Substitutions in a nanobody modelled against an anti-anti-sigma factor

The target is an anti-anti-sigma factor from Actinoplanes, possibly a single domain of it: MTTLHVRGEVDLTNRDAFEAAIASRVDTGHDLAIDLSKLTFIDAGGLRALARAAARLEGQGRLLRLSGPSRHLRRLLVLVGLAHLMV

The starting binder is a nanobody, numbered sequentially rather than by an antibody scheme: QVQLQESGGGLVQAGGSLRLSCAGSGRFSGIVAVAWFRQAPGKEREFVSSIIWSDGSTVYRDSVKGRFTIARDNAANAVYLQMNSLKPEDTAVYYCAAIDQRTLREYWGQGTQVTVSS

In silico complex, binder last:
Amino acid sequence: MTTLHVRGEVDLTNRDAFEAAIASRVDTGHDLAIDLSKLTFIDAGGLRALARAAARLEGQGRLLRLSGPSRHLRRLLVLVGLAHLMV
Amino acid sequence: QVQLQESGGGLVQAGGSLRLSCAGSGRFSGIVAVAWFRQAPGKEREFVSSIIWSDGSTVYRDSVKGRFTIARDNAANAVYLQMNSLKPEDTAVYYCAAIDQRTLREYWGQGTQVTVSS
Repeated sequence: MTTLHVRGEVDLTNRDAFEAAIASRVDTGHDLAIDLSKLTFIDAGGLRALARAAARLEGQGRLLRLSGPSRHLRRLLVLVGLAHLMV
Repeated sequence: QVQLQESGGGLVQAGGSLRLSCAGSGRFSGIVAVAWFRQAPGKEREFVSSIIWSDGSTVYRDSVKGRFTIARDNAANAVYLQMNSLKPEDTAVYYCAAIDQRTLREYWGQGTQVTVSS
């Protein structure tokens, strides 16, 4: 299990960097954990990046796990159908 | 404030189709996503499908992929769920829900019954 720690906000200004960080961990061949405990905001593009990463890993028989989301982020993940990724 | 109203439910034979509508009123500009959930008697409410409002990207639960299609109409503040190849296990009350990106306030409709007979 490799881990990516995310801090602050994910939005248009840093979405490419967020996607690149995910891609580099996907290339390791391990399951991926993303620590959301210091994430304060995520926009629609960031949510799409998480969903695409989950689908890619699942297609390879690997897991994406999301840890530590705030109460509000947790509800957002539930509403958009990513609840099964939370640990 | 956002208000949501589902419609289009009903009784249909297995293998049939229904199209659910979720009509929104109020200020939709802050809504990040709209989703369909369903709840069968005696079971927990479960996610069916969602659509990201700004770019139209979609998520589906595995058991409905290929059979259900979610779509939006931004001008009408509406979301639709086209349900094809219906099975008895799809029988449930279907709810639409929306969430505001900044306030994280959730808005839920009252639900529409879908009954699939064999």

All structures and binding changes described here are computed predictions, not experimental observations.

The first design makes the substitution Leu104→Ala in CDR3, where the leucine rests against target His72. The predicted consequence for complex formation is a large gain. Alanine reaches both His72 and Arg75 of the target, while binder Ile99 adds a contact with Arg75 and binder Gln101 forms a backbone hydrogen bond to His72. The smaller side chain probably lets the loop settle closer to this helix. This becomes the working design.

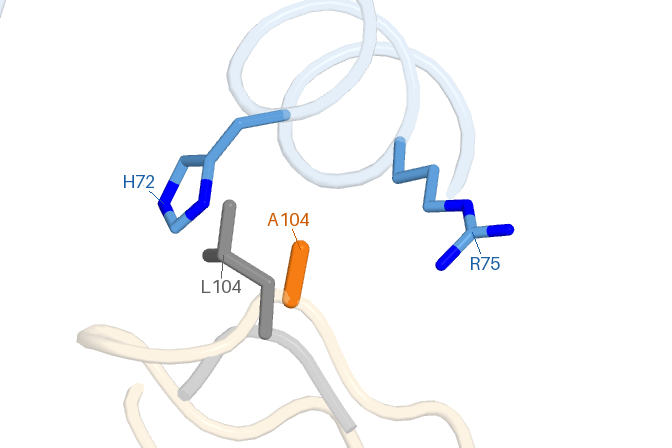
Leu104→Ala beside target His72 and Arg75, with the old side chain gray, the new one orange and target residues blue. Throughout, dashed lines are the polar contacts of just the one model drawn; the text goes by what most predictions agree on, which may be fewer bonds.

Next come Arg102→Leu and Ala104→Met. The arginine only grazes target His72, and the alanine lies against His72 and Arg75. Against the working design, the pair likely loses on binding by a wide margin. Leu102 finds no lasting partner, and Met104 trades target Arg75 for Leu76. Renewed bulk at 104 may push the loop back out, though either substitution could be responsible.

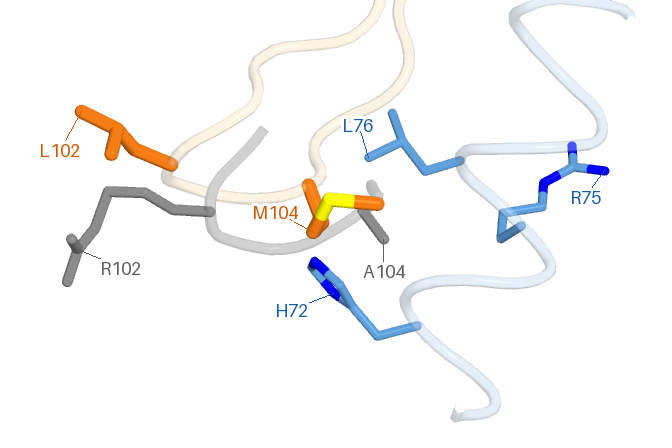
Ala104→Met and Arg102→Leu near target His72, Arg75 and Leu76.

Arg102→Lys alters the same lightly touching arginine on its own. The predicted verdict is a large loss, with no reliable placement of the binder. Positive charge alone is apparently not enough, but the arginine's slender contact does not explain its importance.

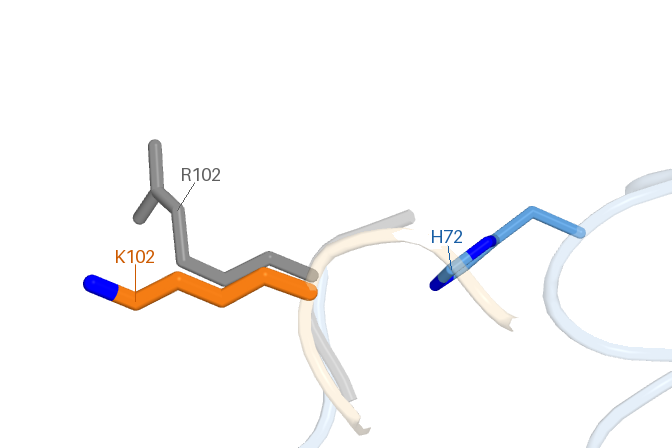
Arg102→Lys near target His72.

In CDR2, Ile52→Ser replaces a side chain that brushes target Ala44, Leu47 and Val80. The variant is predicted to bind much worse, and its position on the target is uncertain. A small polar serine probably leaves this nonpolar patch poorly covered.

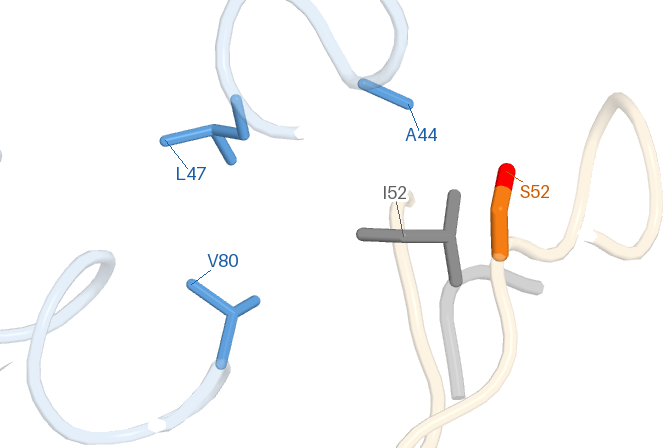
Ile52→Ser with target Ala44, Leu47 and Val80.

The next design pairs Val32→Glu in CDR1 with Ser50→Pro in CDR2. The valine touches target Ala44, while the serine lies against target Val80 and hydrogen-bonds to its backbone. With both substitutions, the modelled hold loosens greatly. The binder shifts, and Glu32 forms a salt bridge with target Arg48, but Pro50 has no stable contact. Proline lacks a hydroxyl, and the lost hydrogen bond may outweigh the new charge pair.

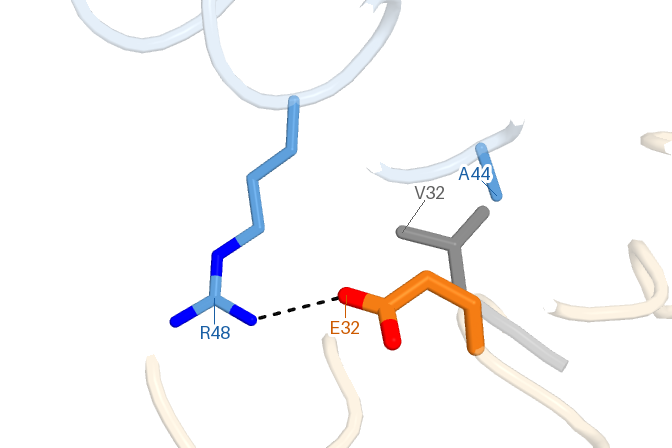
Val32→Glu near target Ala44 and Arg48, with the old binder laid onto the new pose.

Ser50→Thr, Ser54→Tyr and Asp55→Ser all fall in CDR2. Ser50 bonds to target Val80, Ser54 skims target Ala44, and Asp55 forms a salt bridge with target Arg48. The computed consequence is a large loss, and no convincing complex emerges. Removal of the charge pair and crowding by the larger residues are both plausible causes.

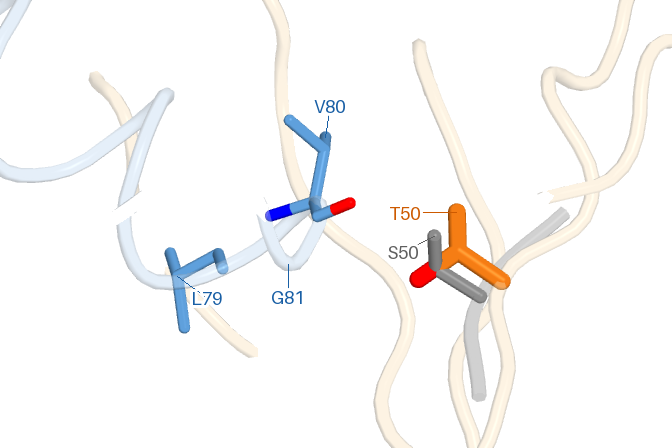
Ser50→Thr beside target Leu79, Val80 and Gly81.

Ser50→Thr and Ile52→Ser, both at residues that meet target Val80, are now joined by Asp100→Ile, at a CDR3 residue just within reach of target Leu76. This combination likely loses heavily to the working design, and its binding mode is unresolved. Ile52→Ser does as much alone, so little is learned about the other two.

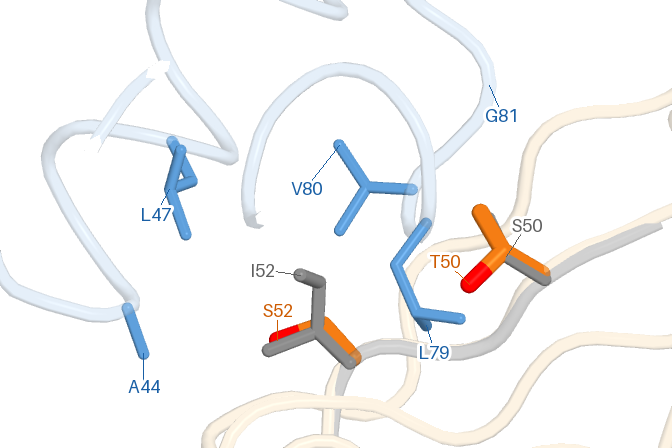
Ser50→Thr and Ile52→Ser near target Ala44, Leu47 and Val80, with the variant laid onto the earlier design's pose.

Gln101→Arg changes a well-connected CDR3 residue. The glutamine lies against target Phe41 and Asp43, hydrogen-bonds to the backbone of target Ile42, and uses its own backbone to bond with His72. The predicted verdict is a large loss, without a dependable pose. Although arginine might be expected to pair with Asp43, the site seems to suit the shorter, neutral amide.

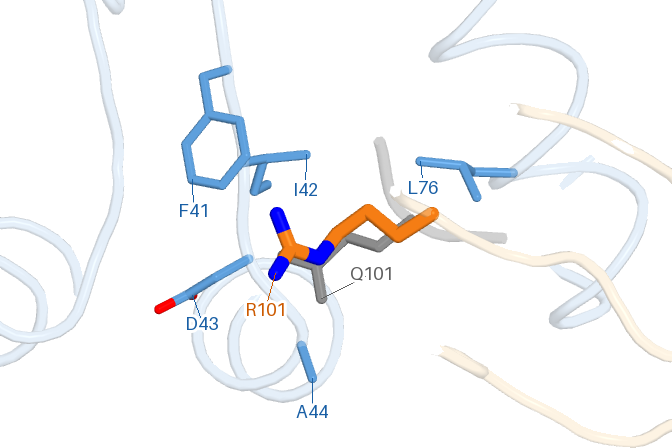
Gln101→Arg among target Phe41, Ile42, Asp43, Ala44 and Leu76.

Another design combines Ile52→Leu, Ser54→Val and Ile99→Trp. The first two positions lightly touch target Ala44, and Ile99 sits against target Arg75, Leu76 and Leu79. The variant is expected to bind much worse. Leu52 meets target Arg48 and Trp99 extends to His72, but binder Gln101 loses its hold on Asp43 and its bond to His72. The bulky indole may displace its neighbours, although it is not tested alone.

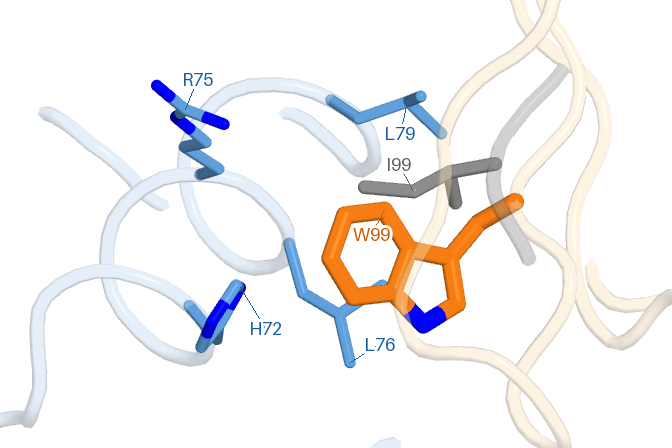
Ile99→Trp against target His72, Arg75, Leu76 and Leu79.

Thr103→Asn concerns a CDR3 residue in marginal contact with target His72. With asparagine, the predicted hold loosens sharply. The local contact looks the same, yet binder Ile99 parts from target Arg75 and Leu76. The effect may pass through the shape of the loop.

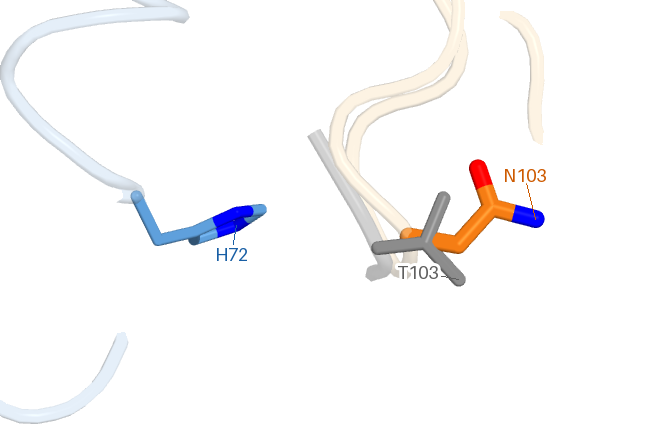
Thr103→Asn near target His72.

Ser57→Thr, Asp100→Glu and Thr103→Asp follow together. Ser57, in CDR2, rests on target Arg48, while the other two graze target Leu76 and His72, respectively. The computed consequence is a clear gain. Each new residue keeps its predecessor's contact. Elsewhere, binder Ile52 packs against target Leu47, Ala104 reaches target Leu76, and Gln101 moves its hydrogen bond from the backbone of Ile42 to that of Ala44. The loops appear to seat better, though no single substitution can be credited. All three enter the working design.

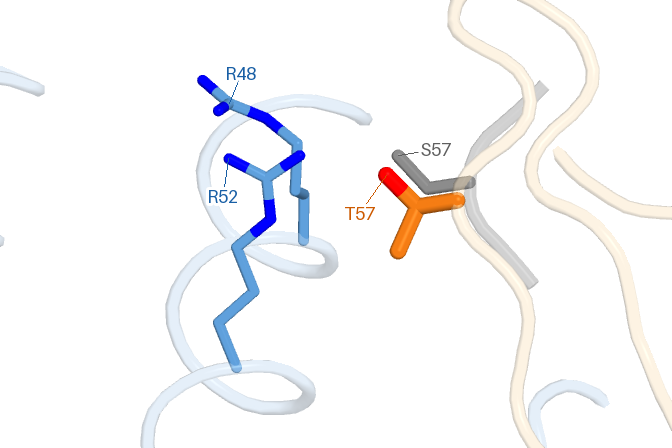
Ser57→Thr near target Arg48 and Arg52.

The next substitutions are Thr57→Asp, Asp103→Gly and Ala104→Leu. Thr57 touches target Arg48, Asp103 skims His72, and Ala104 nestles against His72, Arg75 and Leu76. Against the working design, this likely loses by a wide margin, and the binder cannot be placed with confidence. The return of leucine, unfavourable at 104 earlier, is one probable contributor.

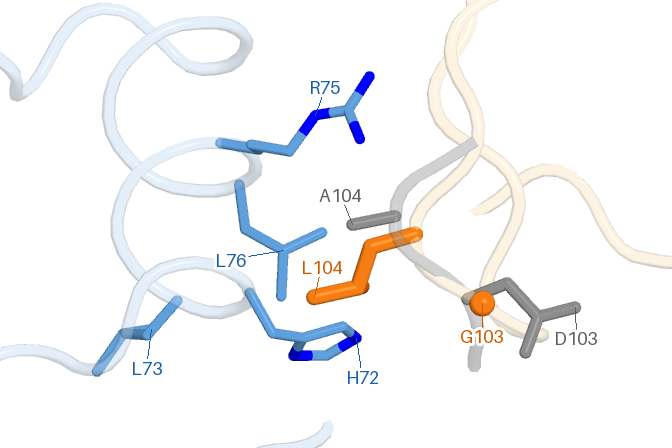
Ala104→Leu and Asp103→Gly near target His72, Arg75 and Leu76, with the variant laid onto the earlier design's pose.

Asp103→Gly alone removes the side chain that skims target His72. The predicted verdict is a loss. Glycine makes a backbone hydrogen bond to His72, but binder Arg102 gives up its own, and Gln101 loses its bond to target Ala44. A more flexible loop may hold these partners less well.

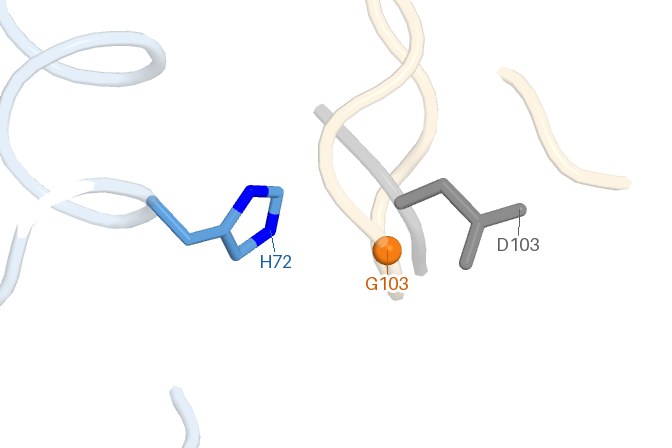
Asp103→Gly beside target His72.

Val34→Met changes a CDR1 residue with no persistent target contact. The variant is predicted to bind about as well. Methionine only brushes target Leu79, probably too lightly to matter, and the working design keeps valine.

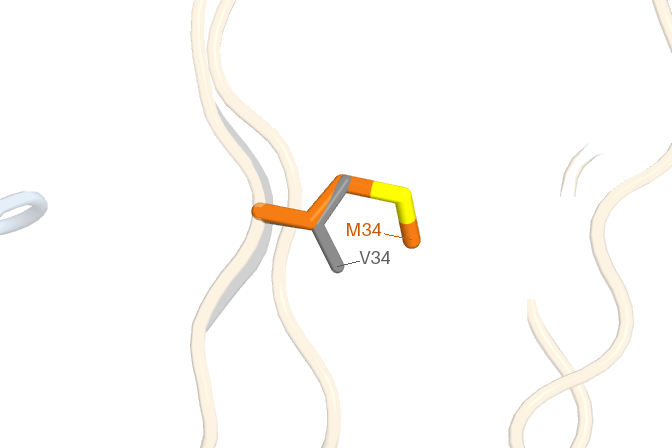
Val34→Met, with no target residue close enough to be drawn.

Asp103→Thr, Ala104→Leu and Glu106→Gln alter the end of CDR3. The first two residues adjoin target His72, and Glu106 forms a salt bridge with target Arg75. With these substitutions, the modelled hold loosens. Gln106 touches target Leu79 instead, binder residues 99 and 104 leave Arg75, and the backbone bonds to His72 disappear. Added bulk and lost charge may both draw the loop away from the helix.

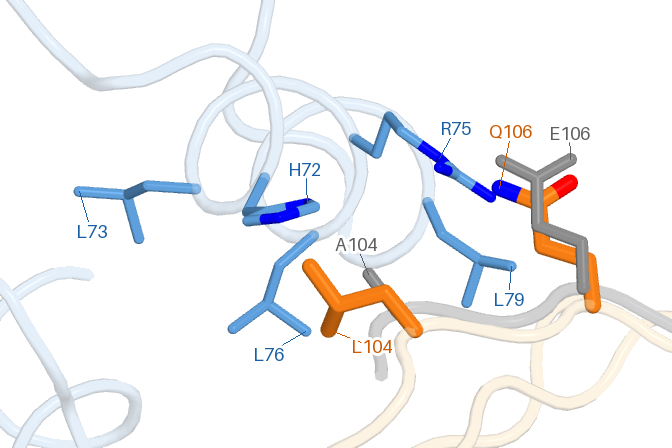
Ala104→Leu and Glu106→Gln near target His72, Arg75, Leu76 and Leu79.

Gln101→Tyr replaces the glutamine that contacts target Phe41 and Asp43 and bonds to Ala44 and His72. The predicted consequence is a large loss. Tyrosine hydrogen-bonds to the backbone of target Ile42 and Asp43 but leaves Phe41, while binder Ile52 and Thr57 lose target Leu47 and Arg48, respectively. Accommodating the ring may unsettle CDR2.

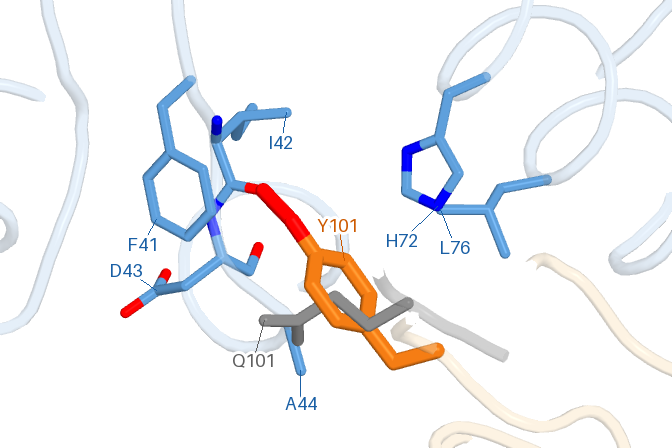
Gln101→Tyr among target Phe41, Ile42, Asp43, Ala44, His72 and Leu76.

Ser50→Tyr, Asp55→Ile and Asp103→Trp replace residues that, in turn, bond to target Val80, pair with Arg48 and graze His72. The variant likely loses heavily to the working design, with no trustworthy pose. Bulky, largely nonpolar side chains probably cannot stand in for the hydrogen bond and salt bridge, though their separate effects are unknown.

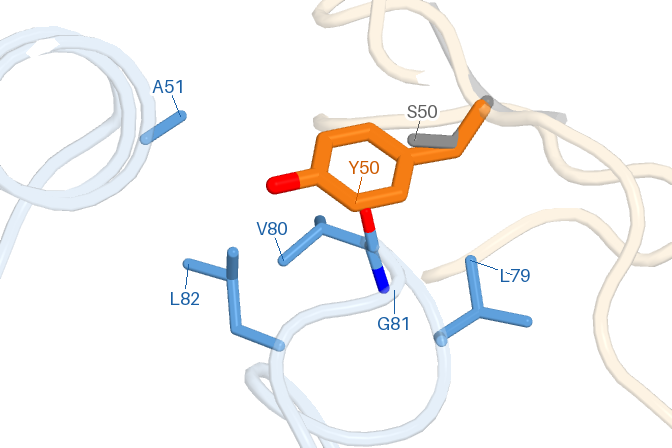
Ser50→Tyr near target Leu79, Val80 and Gly81, with the variant laid onto the earlier design's pose.

Ala33→Val is combined with Val34→Met in CDR1. The alanine just reaches target Leu79 and Val80, and Val34 has no regular partner. The computed verdict is a gain. Val33 packs against Val80, whereas Met34 makes no lasting contact. Binder Glu106 gains a contact with Leu79 as Ala35 loses one. Since Val34→Met alone is neutral, the benefit probably comes from Val33 filling nonpolar space. Both substitutions are carried forward.

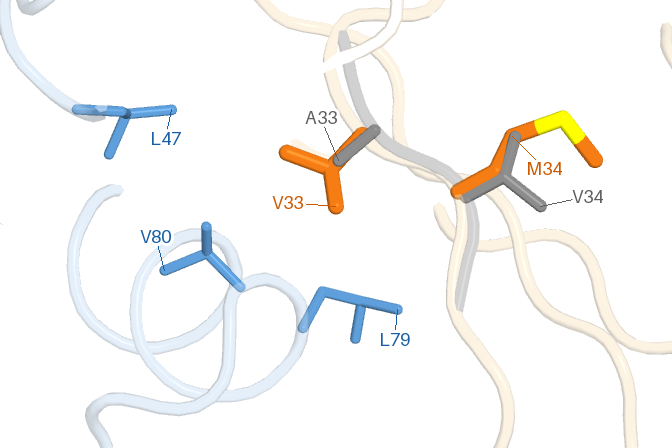
Ala33→Val and Val34→Met near target Leu47, Leu79 and Val80.

Gln101→Tyr is tried on this new background, where the glutamine still meets target Phe41, Asp43, Ala44 and His72. The variant is predicted to bind worse. Tyrosine keeps the hydrogen bonds to Ala44 and His72 but again abandons Phe41, suggesting that glutamine fits this site better.

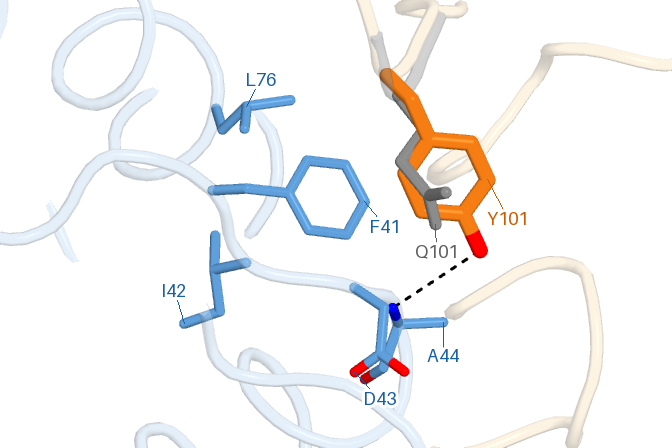
Gln101→Tyr among target Phe41, Ile42, Asp43, Ala44 and Leu76.

The best design overall carries Ala33→Val, Val34→Met, Ser57→Thr, Asp100→Glu, Thr103→Asp and Leu104→Ala. It is confidently placed on the target and is predicted to bind far better than the starting nanobody.

Its sequence is: QVQLQESGGGLVQAGGSLRLSCAGSGRFSGIVVMAWFRQAPGKEREFVSSIIWSDGTTVYRDSVKGRFTIARDNAANAVYLQMNSLKPEDTAVYYCAAIEQRDAREYWGQGTQVTVSS

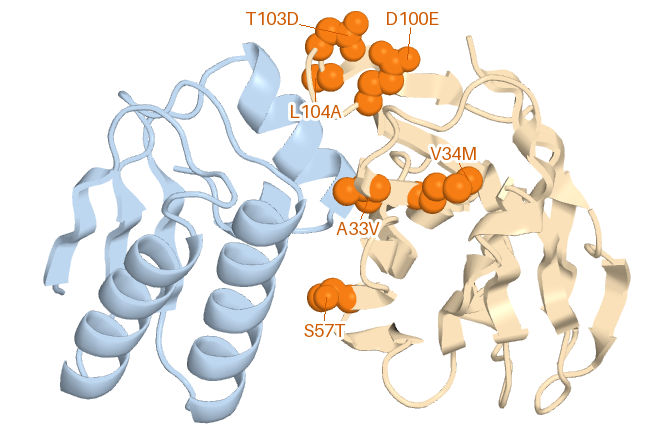
The final complex, with the target pale blue, the binder pale orange and side chains that differ from the start as orange spheres.

The predictions favour nonpolar cover for target Ala44, Leu47 and Val78 to Val80, supplied by binder Val32, Val33 and Ile52 and by the untested framework residues Phe37 and Phe47. They also favour a small hydrogen-bonding serine at binder position 50, facing the Val80 backbone, and an aspartate at 55, facing target Arg48, although these two positions are changed only in combinations.

In CDR3, the favoured residues are isoleucine at 99 against target Arg75, Leu76 and Leu79, glutamine at 101 beside target Phe41 to Ala44, arginine at 102, and a small alanine at 104 that appears to let the backbone approach target His72. Threonine at 57 and acidic residues at 100 and 103 are supported as a group. The predictions argue against serine at 52, arginine or tyrosine at 101, lysine at 102, asparagine or glycine at 103, and bulk at 104. A new contact seems to be worth little here if making it disturbs those already in place.